User: The target is 30S ribosomal protein S3ae from unclassified archaea.

Target sequence: MAKKAAKIKIKKKKWFEIALPKILKGEVFAEALAETPEKLIGRNINASLGDILSASKKHMNIALKINEVKTNTAHTRIKSISVNEHYLSRKTKKNSKISGRKITKTKDGVKVDLRLCAICTSHCLTTTKKEIRKKLEEFINNVVTKTKEEGLIMDLISNNIQLNAKKELHKIYPIRNVELEKLVIE

Starting minibinder: SARMRMIELLRRIERSKDLDEARGAKDELREMKERVADRGDGERLRNMVDRALRIALRILREKERQQ

Computed backbone of the complex, before any changes:
């Protein structure tokens, strides 16, 4: 009997769950189609924290990367968290916005690039802006170096760090609010 | 339109008292994603469906916790 000719089958795509990092409690937040787990690894996901955590966080975006797949669950790591530029513009209006940035390591040794901005209650002079920026960057360095990565991320999402920064800067000049611009992780 | 259907399915998930009805609406969003993947539709439609599924999953988690 002659051998039956093998026919190449088109592989069907399978559903995979995508989970948040353990830092964010590891909950499944998305689903994806892929032929194999290997097709998912390295995939980037950009999403609003308003869509996946709480409507009150619509202004915050998270960038995630799939770093492994176990069984039918893809696991992610955080690349960055940022605040929508349109939201920041609305919060600033005509007032002075002072950005501060530091690249340093968390208490547990994770390299981060943290950018915050302070929004004054009114327009302020250039010399006052320089003083505010200096204090803001000192604050950023201190909070990052004294906080573990998990605590830093959670306190930025909850606004705790921003509220503390406002209190410190208010000693120099009246601050309406402090906002996260961007956090980049390693 | 596909956008209007996604909005209606999300409203159904949010407002339904029956978890099986809500899960059925989420399954329709899955079917939409499968069709978009098979057709090779544009990036905008793919992103809209992906976003709708993320929102649906959040709403379902909230409902399941309340039971």
């Amino acid at each position: 009997m002659a051998k039956k000719a093998a026919k190449i089958k088109i592989k069907k795509k399978k559903w995979f769950e995508i989970a948040l990092p353990k830092i964010l409690k590891g909950e499944v937040f998305a689903e994806a189609l892929a032929e194999t787990p290997e097709k998912l690894i390295g995939r980037n996901i950009n999403a609003s924290l308003g869509d996946i955590l709480s409507a009150s966080k619509k202004h915050m975006n998270i960038a995630l990367k799939i770093n492994e797949v176990k069984t039918n669950t893809a696991h992610t790591r955080i690349k960055s968290i940022s605040v929508n530029e349109h939201y920041l513009s609305r919060k600033t209006k005509k007032n002075s916005k002072i950005s501060g940035r530091k690249i340093t390591k968390t208490k547990d040794g994770v390299k981060v690039d943290l950018r915050l901005c302070a929004i004054c209650t009114s327009h302020c002079l250039t010399t006052t802006k320089k003083e505010i920026r200096k204090k803001l960057e000192e604050f950023i360095n201190n909070v990052v170096t004294k906080t573990k990565e998990e605590g830093l991320i959670m306190d930025l999402i909850s606004n705790n760090i921003q509220l503390n920064a406002k209190k410190e800067l208010h000693k120099i000049y009246p601050i309406r609010n402090v906002e996260l611009e961007k956090l980049v992780i390693e | 339109s596909a956008r209007m259907r996604m909005i209606e399915l999300l409203r159904r998930i949010e407002r339904s008292k029956d978890l099986d009805e809500a899960r059925g609406a989420k399954d329709e969003l899955r079917e939409m994603k499968e069709r978009v993947a098979d057709r090779g539709d544009g990036e905008r439609l793919r992103n809209m469906v992906d976003r709708a599924l993320r929102i649906a999953l959040r709403i379902l988690r909230e409902k399941e916790r309340q039971q």

All structures and binding effects discussed here come from computation, not measurement.

The first trial makes the binder changes R30->V, K33->F and R58->I. R30 and K33 lie against target W15, and R30 forms a salt bridge with target E31. R58 hydrogen-bonds to the target's D51 backbone and touches its I52 and L53. What happens?

Model: The predicted effect is strongly negative, and no reliable binding pose emerges. Losing the arginines' polar contacts may be responsible, but the changes cannot be separated. The starting design stays.

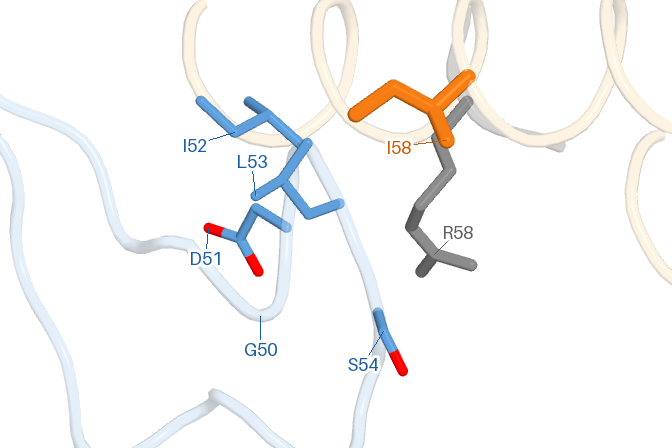
R58->I overlaid on the earlier pose near target D51, I52 and L53, with the old side chain gray, the new one orange and target residues blue. The close-ups each come from a single predicted structure, whose polar contacts are dashed; a bond that most other predictions lack is treated as absent in the text.

User: What about K33->Y alone, replacing the lysine against target W15?

Model: Predicted binding is about the same, so it is not kept. Tyrosine touches target W15 and L33, and binder D38 pairs with target K13. Losses elsewhere, including binder R61's salt bridge to target E27, may offset these gains.

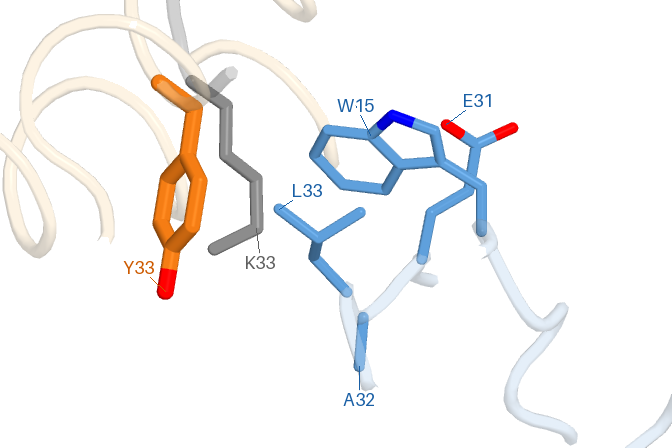
K33->Y beside target W15 and L33.

User: Binder G42, in the third helix, has no lasting target contact. What does G42->D do?

Model: The modelled interface is essentially unchanged, and glycine stays. Aspartate makes no lasting contact either, which probably explains the indifference.

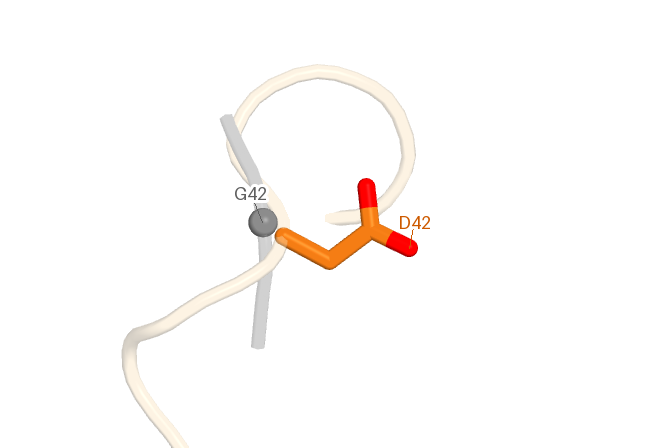
G42->D, with no target residue close enough to draw.

User: Next come K33->E, I55->M and R58->Y. K33 touches target W15, I55 rests on target D51, and R58 contacts the target's D51 to L53 stretch.

Model: This variant is predicted to bind much more weakly. Glutamate still touches W15, but methionine loses D51, and tyrosine only leans on D51, without the backbone hydrogen bond. A loosened grip on that target helix is a plausible cause.

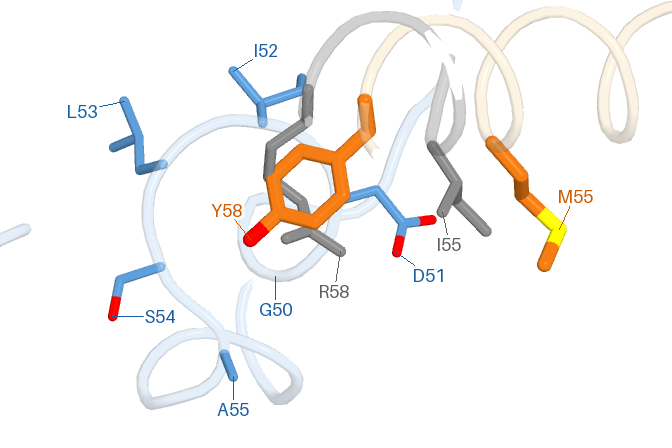
R58->Y and I55->M near target D51, I52 and L53.

User: And I55->E alone, where isoleucine rests on target D51?

Model: The modelled interface deteriorates sharply. Glutamate makes no stable contact, and binder R51 and R54 lose some packing too. Repulsion from the negatively charged D51 likely adds to the loss of isoleucine's fit.

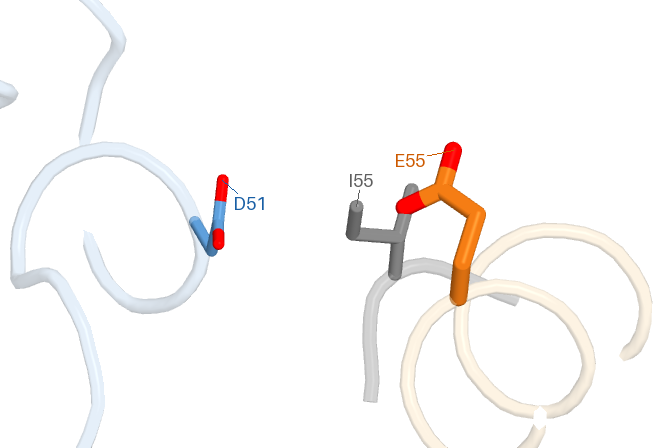
I55->E beside target D51.

User: How about R30->L, L53->I and R58->I? Binder L53 only grazes target E31, while R30 pairs with E31 and R58 bonds to the target's D51 backbone.

Model: Together they are expected to hurt badly, leaving no dependable pose. As in the first trial, both arginines become hydrophobic, which suggests their polar contacts matter but says little about L53->I.

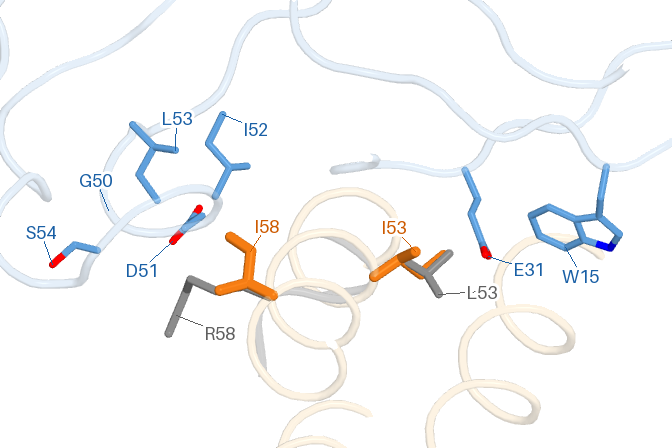
R58->I and L53->I overlaid on the earlier pose near target W15, E31 and D51 to L53.

User: Binder R61 forms a salt bridge with target E27 and hydrogen-bonds to the backbone of target V28 and I52. What follows from R61->F?

Model: The predicted effect is heavily negative, with no trustworthy placement of the binder. Phenylalanine offers neither charge nor side-chain hydrogen bonds, so it probably cannot tie these parts of the target together.

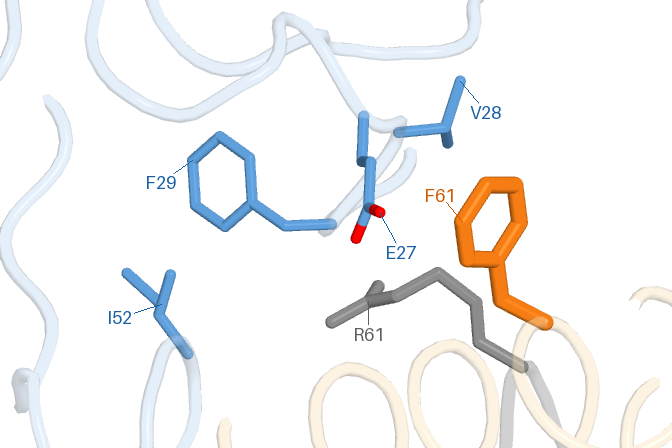
R61->F near target E27, V28 and I52.

User: Binder R54 lies against target F29, A30, A47 and I52. What about R54->I?

Model: The modelled interface improves, making this the best design so far. Isoleucine keeps F29, A30 and I52 and trades A47 for D51. Arginine had no salt bridge here, and a compact hydrophobic side chain probably suits this nonpolar patch better.

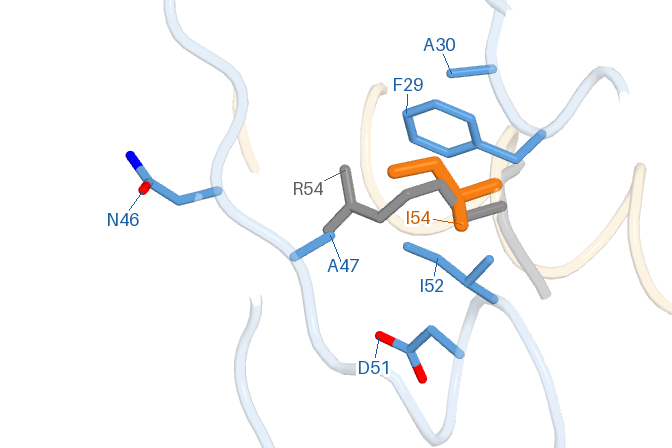
R54->I among target F29, A30, A47, D51 and I52.

User: With I54 in place, what does E62->Y do? The binder's glutamate just brushes target L53.

Model: It is expected to hurt, and is dropped. Tyrosine finds no lasting contact, binder I54 loses target D51 and I52, and binder R58 shifts its backbone hydrogen bond from target D51 to L53. The ring may disturb the neighbouring fit indirectly.

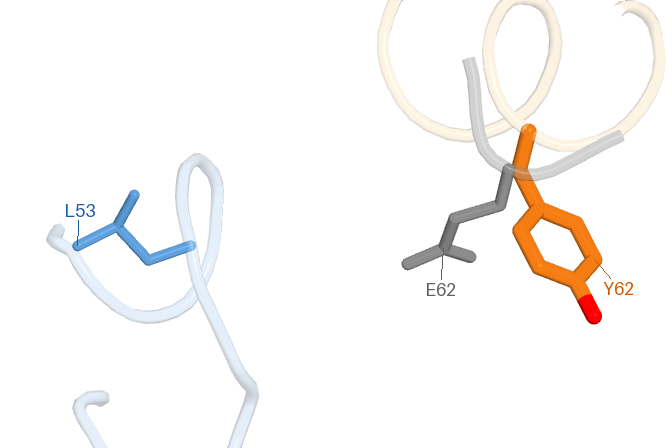
E62->Y near target L53.

User: Now R30->H, I55->W and R61->Q. The arginines pair with target E31 and E27 respectively, and I55 touches target D51.

Model: Predicted binding is far weaker, and no pose is reliable. Removing those salt bridges while adding a bulky ring gives several possible causes, none isolated here.

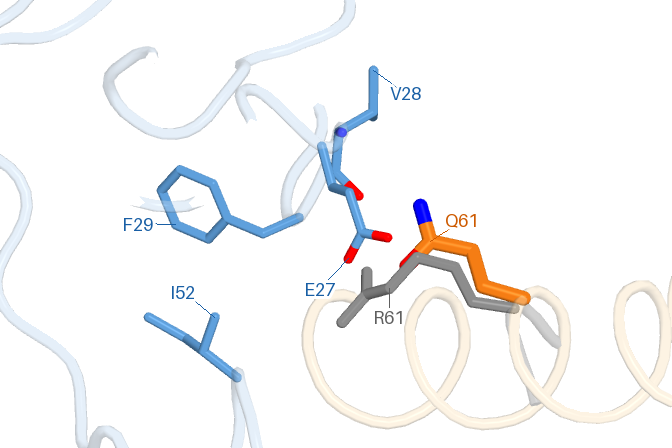
R61->Q overlaid on the earlier pose near target E27, V28 and I52.

User: Binder L57 covers target F29, A30 and E31. How does L57->I compare?

Model: The predicted effect is neutral, and leucine stays. Isoleucine covers the same residues, so either hydrophobic shape seems to fit.

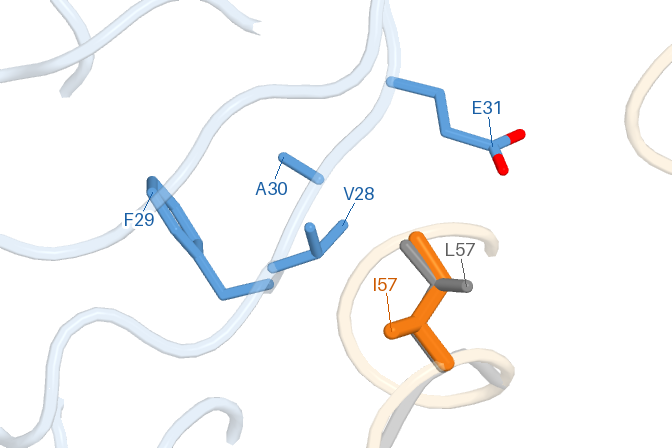
L57->I against target F29, A30 and E31.

User: What about K33->Y, R35->A and L53->I together? K33 touches target W15, R35 has no regular target contact, and binder L53 grazes target W15 and E31.

Model: The variant is predicted to bind more tightly and becomes the best design so far, with all these changes kept. Tyrosine contacts target W15 and L33, isoleucine settles against W15 and E31, and alanine stays clear. Binder D38 also pairs with target K13, and binder K26 now packs against E31. Fuller burial of W15 may explain the gain, but no single change earns the credit, and K33->Y alone was neutral in the starting design.

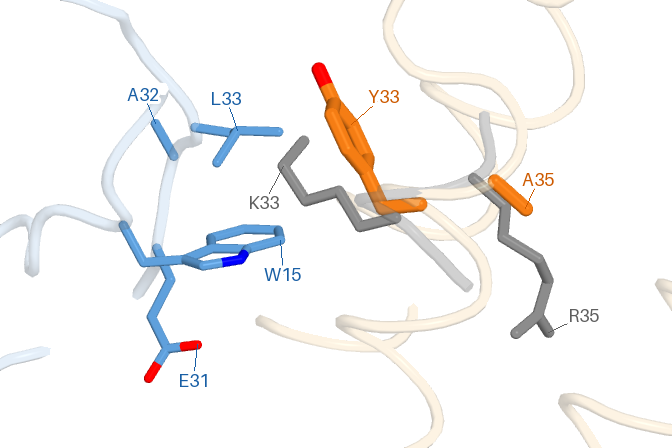
K33->Y and R35->A, with target W15, E31 and L33.

User: From there, consider R30->Q, R51->Q and I54->V. The arginines form salt bridges with target E31 and D51 respectively, and I54 sits on the target's F29, A30 and I52 patch.

Model: The predicted effect is severely negative, with no credible pose. Glutamine is uncharged and valine is smaller than isoleucine, so lost attraction, thinner packing or both could be responsible.

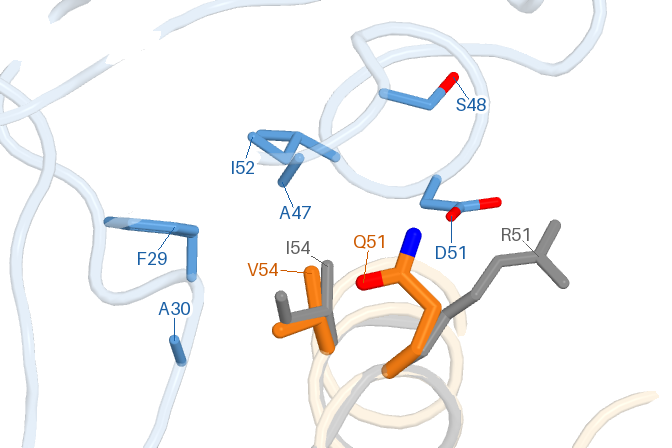
I54->V and R51->Q overlaid on the earlier pose near target F29, A30, D51 and I52.

User: And I53->F, I55->N and R58->H? Binder I53 contacts target W15 and E31, I55 touches target D51, and R58 bonds to that aspartate's backbone.

Model: These are expected to hurt greatly, and the binder's placement becomes uncertain. Phenylalanine may crowd W15, or asparagine and histidine may hold the target helix poorly.

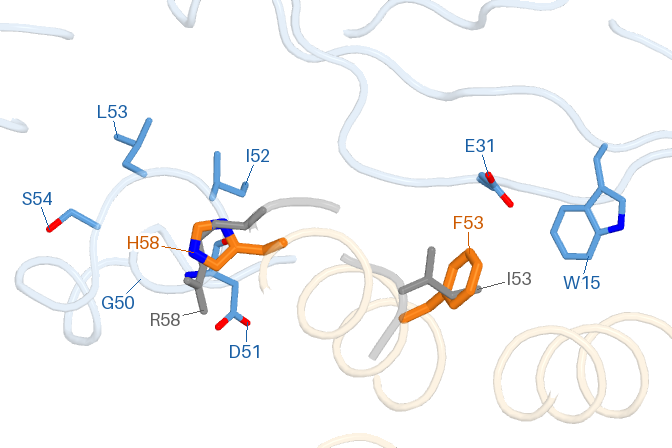
R58->H and I53->F near target W15, E31 and D51 to L53.

User: Next are R30->V, R51->Q and I53->T. R30 and I53 both meet target W15 and E31, while R51 pairs with target D51.

Model: The modelled interface deteriorates greatly, and the binder shifts. Valine touches target W15 and E31 to L33, but glutamine only skims target N46 and threonine hardly reaches E31. Binder Y33 and E34 lose their packing and hydrogen bond, respectively, with W15, and binder D27 ends up near the like-charged E31. The missing salt bridges may have held the earlier orientation.

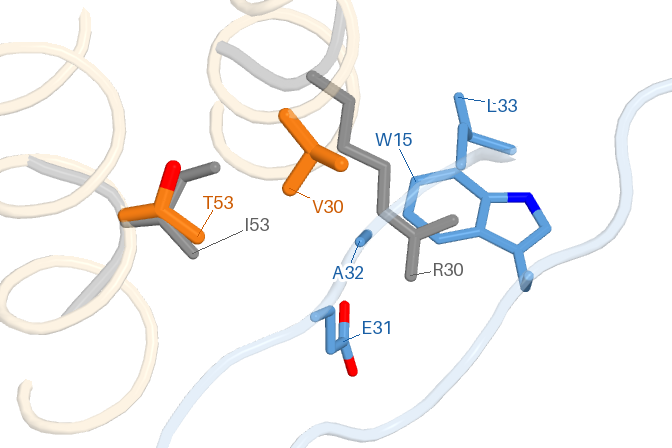
R30->V and I53->T near target W15, E31 and L33, with the old binder overlaid on the new pose.

User: What about R51->K alone, at the salt bridge with target D51?

Model: No real difference in binding is predicted, so arginine stays. Lysine preserves both the packing and the salt bridge, suggesting that either positive side chain serves.

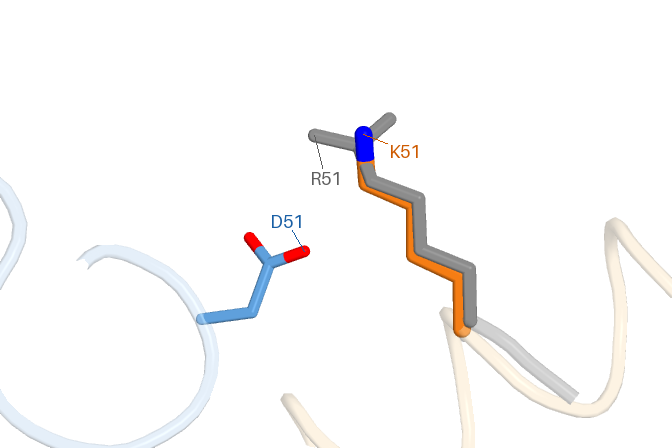
R51->K beside target D51.

User: Binder D38, in a loop, forms a salt bridge with target K13. How does D38->E fare?

Model: It is predicted to bind more weakly, and aspartate is retained. Glutamate has the same charge but no lasting contact, so its extra length probably misplaces the carboxylate.

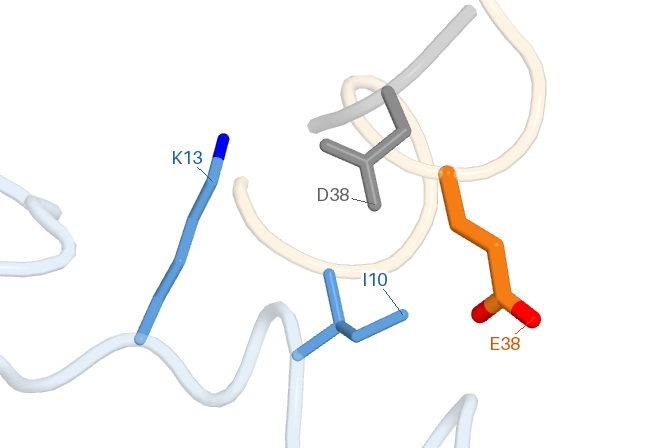
D38->E near target I10 and K13.

User: Binder K26 both packs against target E31 and pairs with its charge. What does K26->R do?

Model: The predicted effect is negative, so lysine stays. Arginine keeps the salt bridge but loses the packing, suggesting that shape matters here as well as charge.

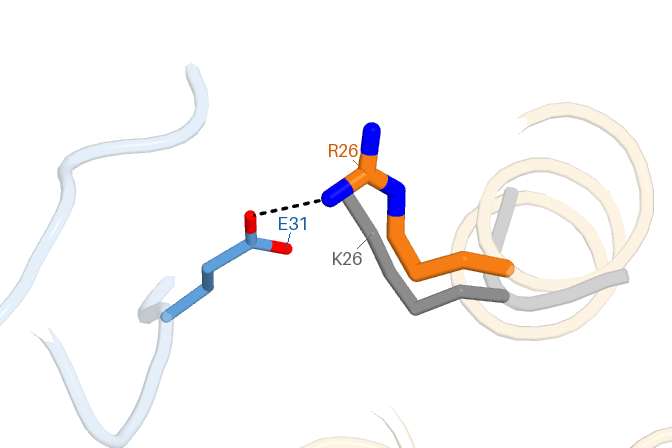
K26->R beside target E31.

User: Which design is best overall, and what does this target want?

Model: The best carries K33->Y, R35->A, L53->I and R54->I. It is predicted to bind much more tightly than the start, with a confidently modelled interface.

Final sequence: SARMRMIELLRRIERSKDLDEARGAKDELREMYEAVADRGDGERLRNMVDRAIIIALRILREKERQQ

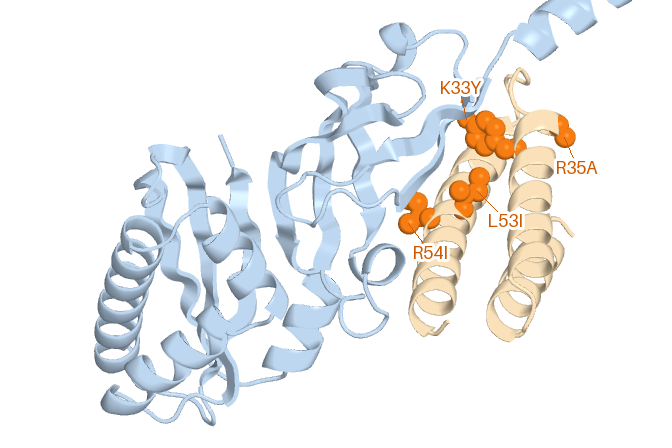
The final complex, with the target pale blue, the binder pale orange and side chains that differ from the start as orange spheres.

The predictions favor a hydrophobic centre bordered by well-placed charges. Binder position 54 prefers isoleucine to arginine against target F29, A30 and I52, while position 57 accepts leucine or isoleucine. Binder I55 rests on target D51. Binder Y33 and I53 cover target W15, though their benefit appears only in a combined change, and binder E34 hydrogen-bonds to that tryptophan.

Around this centre, the favored design sets positive binder residues against the target's acids: K26 and R30 at E31, arginine or lysine 51 at D51, and R61 and R65 at E27. Binder R58 and R61 also hydrogen-bond to the target backbone, and the short binder D38 pairs with target K13.

The predictions argue against glutamate at binder position 55, phenylalanine at 61, tyrosine at 62, and lengthening K26 to arginine or D38 to glutamate. Replacing R30 or R58 also looks risky, although those changes always came with others.